The binder covers a surface of a GAF domain-containing protein from Pseudomonadota that centres on an acidic loop, with a helix, several strands and the C-terminal tail around it. The binder is an antibody Fv. All structures and binding effects described here are predictions, and none has been measured.

Target sequence: MPTTAHSTPEAFRSFRQAFDAQGLRAALGELAMLSDYRYIGIWRFQDGRAAAAVHVDRQNPLEENAAEVPETATYCTFVRDSGQPFRTADSQADPRLGTHPARDVVRTYCGVPLMDSEGAVLGTLCHYDLEPRDPEQINVELMLMVSSFISLNGHLPHYPAA

Starting design: VH: EVQLVQSGAEVKKPGASVKVSCKASGYNINDYALHWVRQAPGQGLEWIGGINVEFNFTKYRRKFQGRVTMTADTSTSTVYMELSSLRSEDTAVYYCTREGRQKFPNPLAYWGQGTLVTVSS VL: DVQVTQSPSSLSASVGDRVTITCRSSQSVRNIFGENKLSWYLHKPGKAPQLLIYGASNRASGVPDRFSGSGSGTDFTLTISSLQPEDFATYYCLQTLSPERTFGQGTKVEIK

Numbering is sequential along each chain and follows no antibody scheme. Binder residues are marked heavy or light, and unmarked residues belong to the target. Each variant is made from, and compared with, the incumbent, the best design so far.

## Variant 1: heavy 52

Heavy p.Asn52Gln is predicted to impair binding. In CDR-H2, the asparagine hydrogen-bonds to Glu64 and the backbone of Pro61. A longer amide may fit that spacing poorly, but the glutamine cannot be placed reliably.

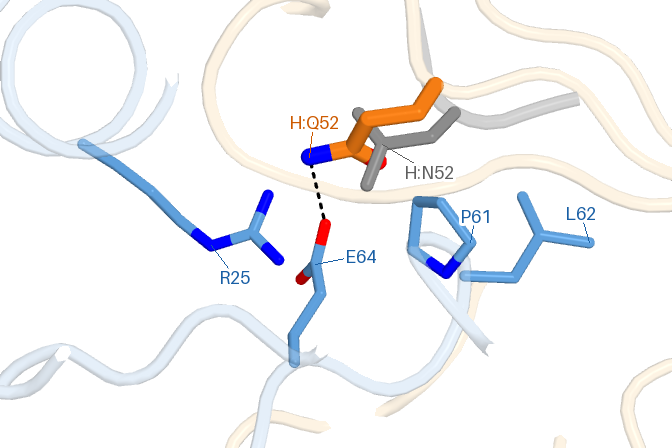
Heavy p.Asn52Gln near target Arg25, Pro61, Leu62 and Glu64, with the old side chain gray, the new one orange and the target's residues blue. The close-ups each come from a single predicted structure, whose polar contacts are dashed; only those that persist from model to model count as bonds in the text.

## Variant 2: heavy 103

Heavy p.Lys103Phe gives a predicted loss. This CDR-H3 lysine forms a salt bridge with Glu68 and rests against Pro160 and Ala162. Phenylalanine removes the charge and adds a rigid ring, and the model is too uncertain to show which matters.

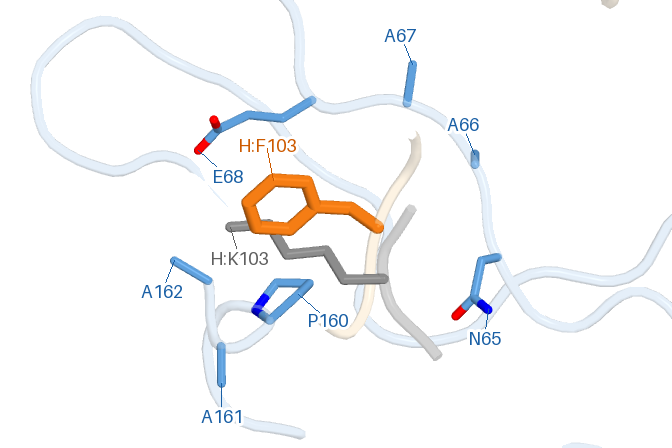
Heavy p.Lys103Phe near target Asn65 to Glu68 and Pro160 to Ala162.

## Variant 3: light 97

With light p.Leu97Ile, the design is expected to be a weaker binder. The CDR-L3 leucine hydrogen-bonds to Asn60 through its backbone. Isoleucine branches closer to the main chain and might disturb that geometry, though no dependable structure confirms this.

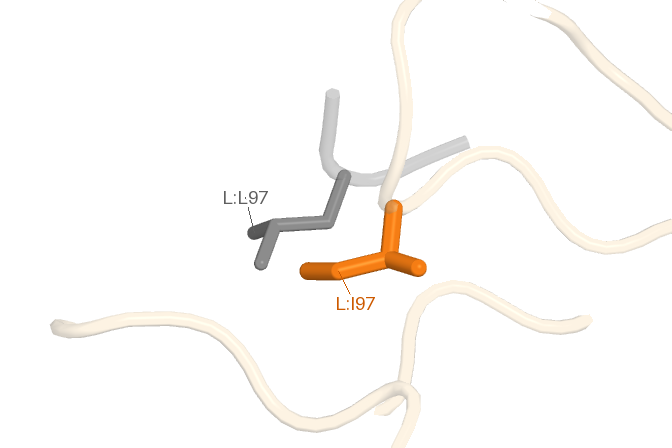
Light p.Leu97Ile, with no target residue near enough to draw.

## Variant 4: heavy 52, 54 and 99

Heavy p.Asn52Gln, p.Glu54Ala and p.Glu99Ile together bring a large predicted gain. In CDR-H3, heavy Glu99 sits close to the like-charged Glu63, whereas the isoleucine is neutral and packs against Glu64. Heavy Ala54 keeps contact with Ala26 but gives up a salt bridge to Arg25 and a backbone hydrogen bond to Gln22. Heavy Gln52 loses the asparagine's hydrogen bonds. Elsewhere, heavy Asn30 gains a hydrogen bond to Gln22, and heavy Phe104 reaches Ala51.

Relief of repulsion at the acidic loop plausibly outweighs the lost bonds, but no single mutation can take the credit. All three carry forward in the new incumbent.

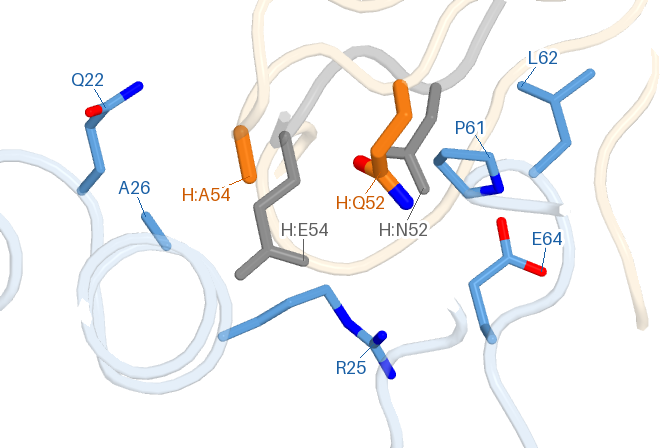
Heavy p.Glu54Ala and p.Asn52Gln near target Gln22, Arg25, Ala26, Pro61, Leu62 and Glu64.

## Variant 5: heavy 106, light 37 and 96

Combining heavy p.Asn106His with light p.Lys37Thr and p.Thr96Tyr is predicted to impair binding. Heavy Asn106 in CDR-H3 loses its hydrogen bond to Asn65, and light Lys37 in CDR-L1 loses its salt bridge to Glu63. Light Tyr96, like the threonine, only grazes Glu63. Heavy Lys103 gains contacts while heavy Phe104 sheds some. The missing polar pairings are a likely cause, though neither is tested alone.

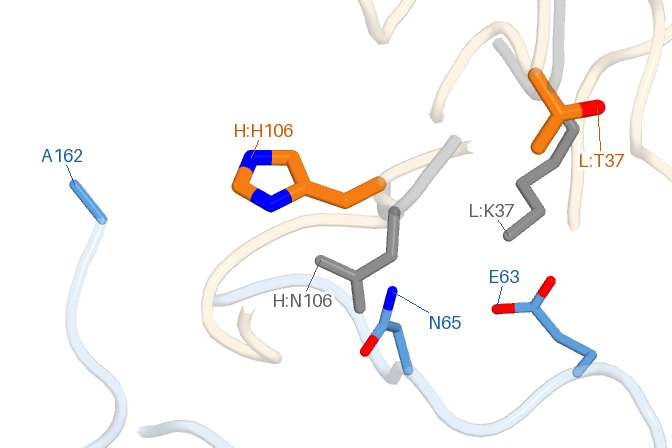
Heavy p.Asn106His and light p.Lys37Thr near target Glu63, Asn65 and Ala162.

## Variant 6: heavy 103 and 104, light 37

Heavy p.Lys103Asn and p.Phe104Leu with light p.Lys37Glu produce a predicted loss. The salt bridge from heavy position 103 to Glu68 disappears. Heavy Leu104 stays on the central loop, with a backbone hydrogen bond to Ala66, but lacks the ring's reach to Ala51, Glu68 and Pro160. Light Glu37 replaces attraction to Glu63 with repulsion, which probably contributes.

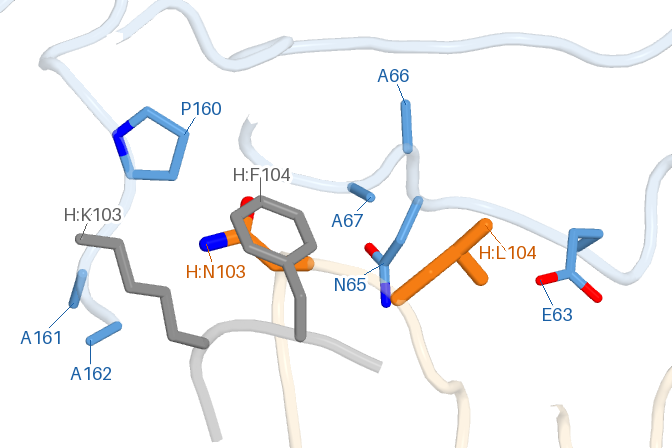
Heavy p.Phe104Leu and p.Lys103Asn near target Glu63, Asn65 to Ala67 and Pro160 to Ala162.

## Variant 7: heavy 31, light 35 and 98

The variant with heavy p.Asp31Thr, light p.Glu35Gly and light p.Ser98Asp is expected to be a much weaker binder. In CDR-H1, heavy position 31 loses its backbone hydrogen bond to Arg25, and heavy Asn30 lets go of Gln22. Light Gly35 has no side chain to lay on Ala67, and light Asp98 lacks even the serine's faint contact with Asn60. Despite new contacts elsewhere, a looser hold on the helix and a more flexible CDR-L1 could both be costly.

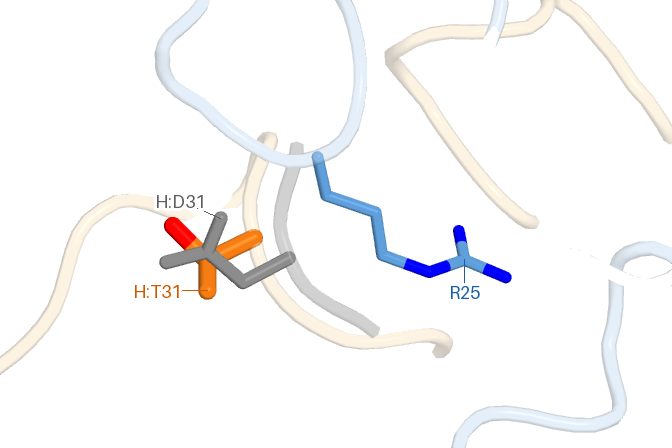
Heavy p.Asp31Thr beside target Arg25.

## Variant 8: heavy 31, light 33 and 35

Heavy p.Asp31Ser with light p.Phe33Leu and p.Glu35Leu gives a large predicted loss. In the incumbent, the heavy Asp31 backbone bonds to Arg25, light Glu35 touches Ala67, and light Phe33 in CDR-L1 nestles among Trp43, Ala66, Ala67 and Val69. None of the replacements can be positioned with confidence, so the cause remains open.

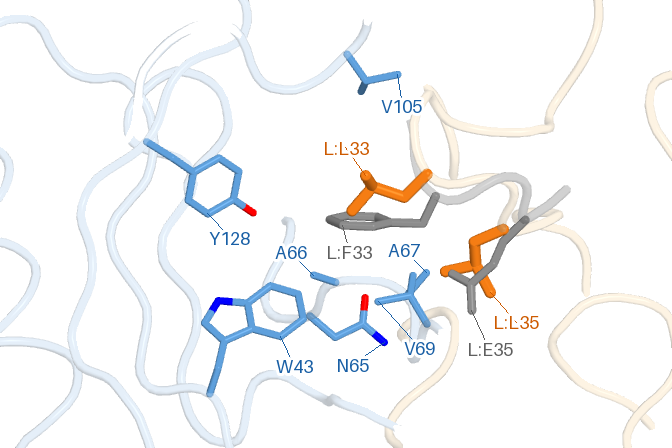
Light p.Phe33Leu and p.Glu35Leu near target Trp43, Ala66, Ala67, Val69 and Val105.

## Variant 9: heavy 31, 32 and 104

Heavy p.Asp31Lys, p.Tyr32Phe and p.Phe104Tyr are jointly predicted to impair binding. CDR-H1 again loses its hydrogen bonds to Arg25 and Gln22, while either ring at heavy position 32 only brushes Glu64. Heavy Tyr104 keeps Asn65, Ala66 and Ala67 but loses Ala51, Glu68 and Pro160. Its hydroxyl may be hard to accommodate, although the CDR-H1 changes could equally be responsible.

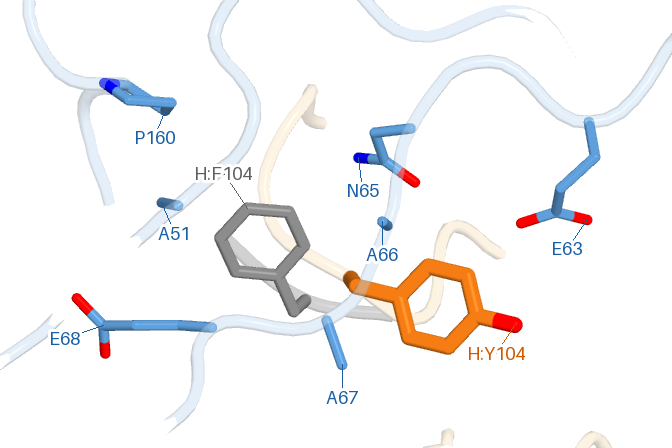
Heavy p.Phe104Tyr near target Ala51, Asn65 to Glu68 and Pro160.

## Variant 10: light 33

On its own, light p.Phe33Leu causes a large predicted loss. The leucine leaves the hydrophobic patch of Trp43, Ala66, Ala67 and Val69 and settles against Val105. Heavy Phe104 also loses Ala51, Asn65 and Glu68. Hydrophobicity alone seems insufficient here: the broad, flat ring may both fill the patch and help keep CDR-H3 seated.

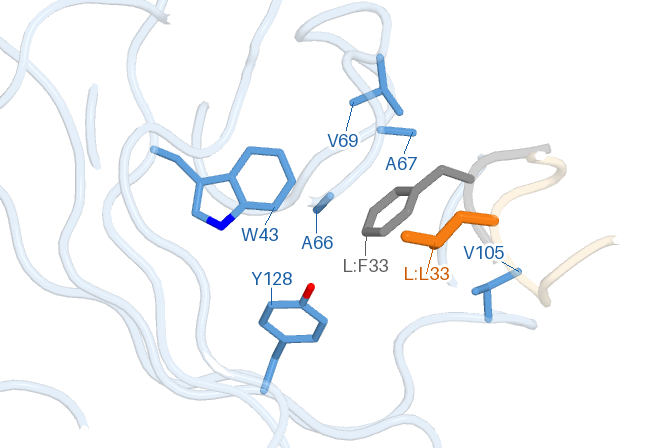
Light p.Phe33Leu near target Trp43, Ala66, Ala67, Val69, Val105 and Tyr128.

## Variant 11: heavy 105

Heavy p.Pro105Arg is predicted to impair binding. Neither side chain makes much contact with Asn65, but the neighbours change. Heavy Arg101 gains a salt bridge to Glu64 while approaching the like-charged Arg25, and heavy Phe104 loses Asn65. The proline may serve mainly to constrain the shape of CDR-H3.

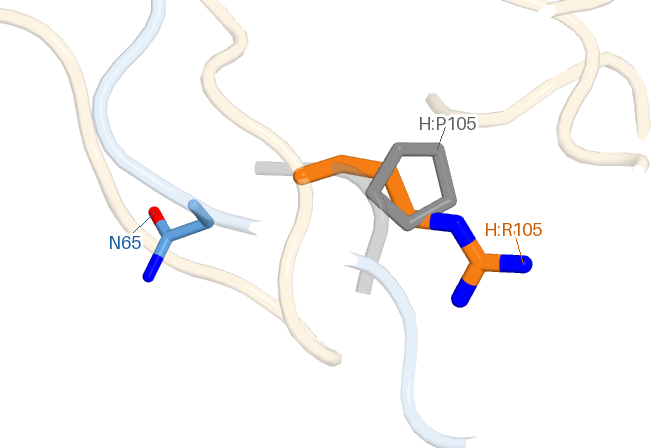
Heavy p.Pro105Arg beside target Asn65.

## Variant 12: light 33

The light p.Phe33Thr variant is expected to be a weaker binder. Small, polar threonine only skims Ala67, leaving the patch around Trp43 without its ring. Heavy Phe104 again loses packing, which supports the inference that the two phenylalanines work together.

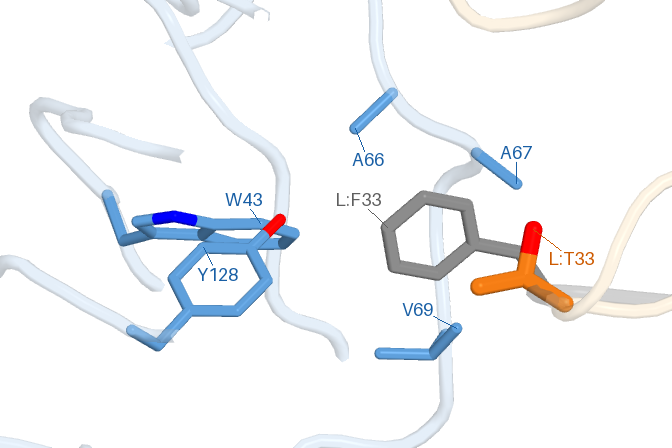
Light p.Phe33Thr near target Trp43, Ala66, Ala67, Val69 and Tyr128.

## Variant 13: heavy 103

Heavy p.Lys103Leu yields a predicted gain and joins the incumbent. The lysine's salt bridge to Glu68 and contact with Ala162 vanish, and leucine finds no lasting partner. However, heavy Gln52 and heavy Arg101 gain hydrogen bonds to the backbones of Pro61 and His158, respectively, and heavy Ala54 packs against Arg25.

The benefit therefore looks indirect, perhaps from better seating of the loops. Removing the charge is no general recipe, since the phenylalanine and asparagine variants, each in a different sequence context, are predicted losses.

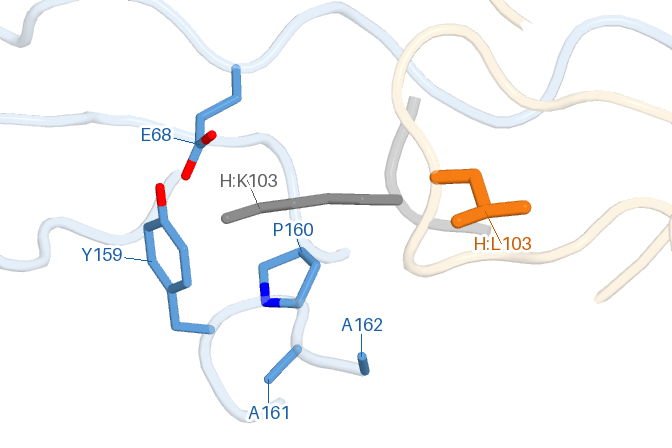
Heavy p.Lys103Leu near target Glu68 and Tyr159 to Ala162.

## Variant 14: heavy 57 and 101, light 99

Heavy p.Phe57Trp and p.Arg101Glu with light p.Pro99Ser are predicted to impair binding severely. In CDR-H2, heavy Trp57 keeps Pro61 but loses Leu62. Heavy Glu101 gives up the arginine's hold on His158 and Pro160 and brings negative charge near the acidic loop. Light Ser99 retains little of the proline's packing on Asn60. Any of these could contribute.

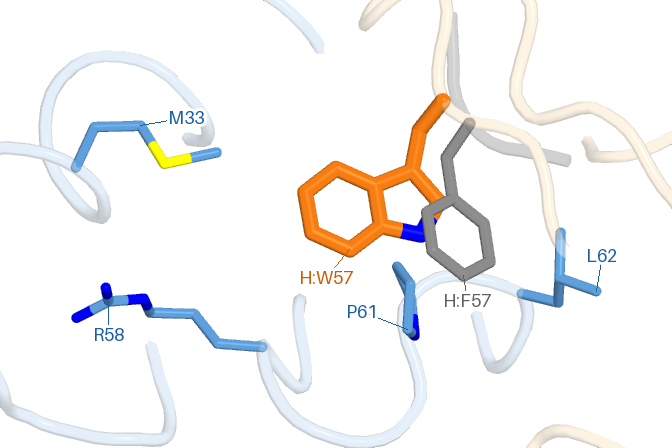
Heavy p.Phe57Trp near target Met33, Arg58, Pro61 and Leu62.

## Variant 15: heavy 35

Heavy p.His35Leu results in a large predicted loss. Both side chains at this CDR-H1 position touch Leu62, so the direct contact does not explain it. Heavy Gln52 loses Pro61 and heavy Ala54 loses Arg25, suggesting that the histidine's shape or polarity supports the adjacent CDR-H2.

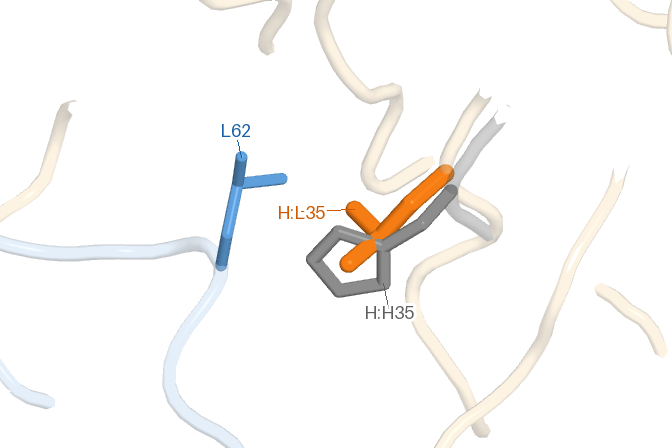
Heavy p.His35Leu beside target Leu62.

## Variant 16: heavy 57

Heavy p.Phe57Tyr is predicted to improve binding and is carried forward. Tyrosine lies against Pro61 and Leu62 just as phenylalanine does, so the contacts leave the gain unexplained. The hydroxyl may suit a partly exposed edge while the ring preserves the fit.

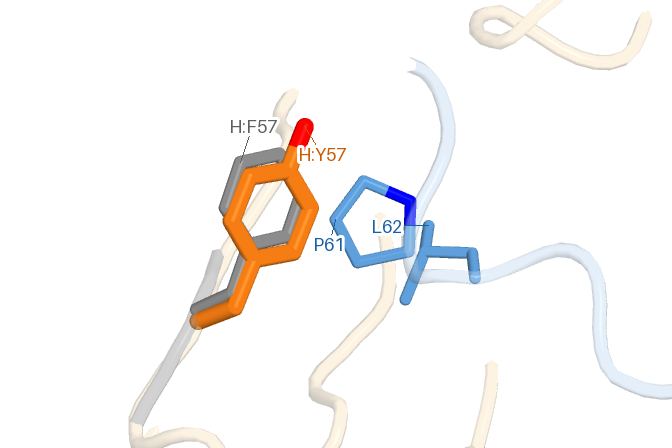
Heavy p.Phe57Tyr beside target Pro61 and Leu62.

## Variant 17: light 101

Light p.Arg101Lys leaves predicted binding essentially unchanged, and the incumbent stays. The CDR-L3 arginine forms a salt bridge with Glu63, which lysine hardly reaches, and light Pro99 loses contact with Asn60. Keeping a positive charge nearby may be enough, particularly with light Lys37 still paired to Glu63.

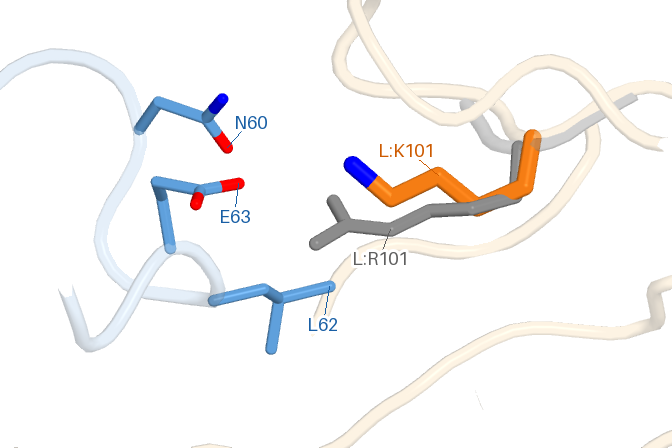
Light p.Arg101Lys near target Asn60, Leu62 and Glu63.

## The resulting design

The best design overall is variant 16, which is expected to be a much stronger binder than the start. It carries heavy p.Asn52Gln, p.Glu54Ala, p.Phe57Tyr, p.Glu99Ile and p.Lys103Leu, with the light chain unchanged.

Final design: VH: EVQLVQSGAEVKKPGASVKVSCKASGYNINDYALHWVRQAPGQGLEWIGGIQVAFNYTKYRRKFQGRVTMTADTSTSTVYMELSSLRSEDTAVYYCTRIGRQLFPNPLAYWGQGTLVTVSS VL: DVQVTQSPSSLSASVGDRVTITCRSSQSVRNIFGENKLSWYLHKPGKAPQLLIYGASNRASGVPDRFSGSGSGTDFTLTISSLQPEDFATYYCLQTLSPERTFGQGTKVEIK

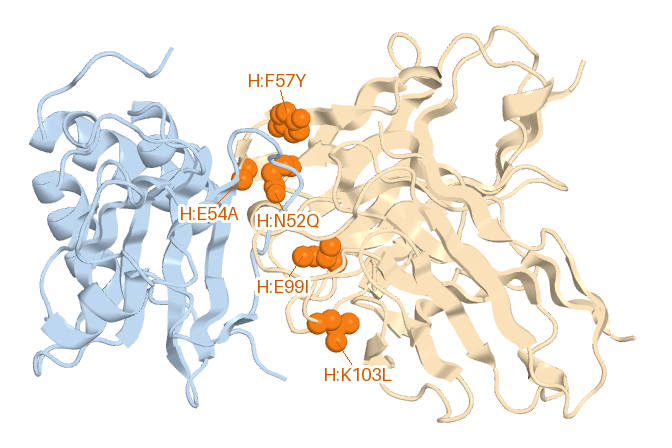
The whole final complex, with the target pale blue, the binder pale orange and side chains that differ from the start as orange spheres.

## What the target wants

At the acidic loop, the predictions favor positive charges facing Glu63, from light Lys37 and from arginine or lysine at light position 101. They also favor a neutral side chain against Glu64, as with heavy Ile99, although that evidence comes from a combined variant.

Beside those charges, they favor closely fitted rings. Light Phe33 on the Trp43 patch and heavy His35 by Leu62 have the clearest support, and tyrosine is preferred to phenylalanine at heavy position 57, over Pro61 and Leu62. Combined variants suggest, less firmly, keeping heavy Phe104 between Ala51 and Pro160, heavy Arg101 on the tail, heavy Asn106 on Asn65, and heavy Asn30 and heavy Asp31 on the helix.

Residues with little side-chain contact also count: the predictions favor heavy Leu103, heavy Pro105 and light Leu97, while the salt bridges to Arg25 and Glu68 appear dispensable in a suitable context. They argue against placing acidic side chains near Glu63, and against treating leucine as a substitute for the rings at light position 33 and heavy position 35.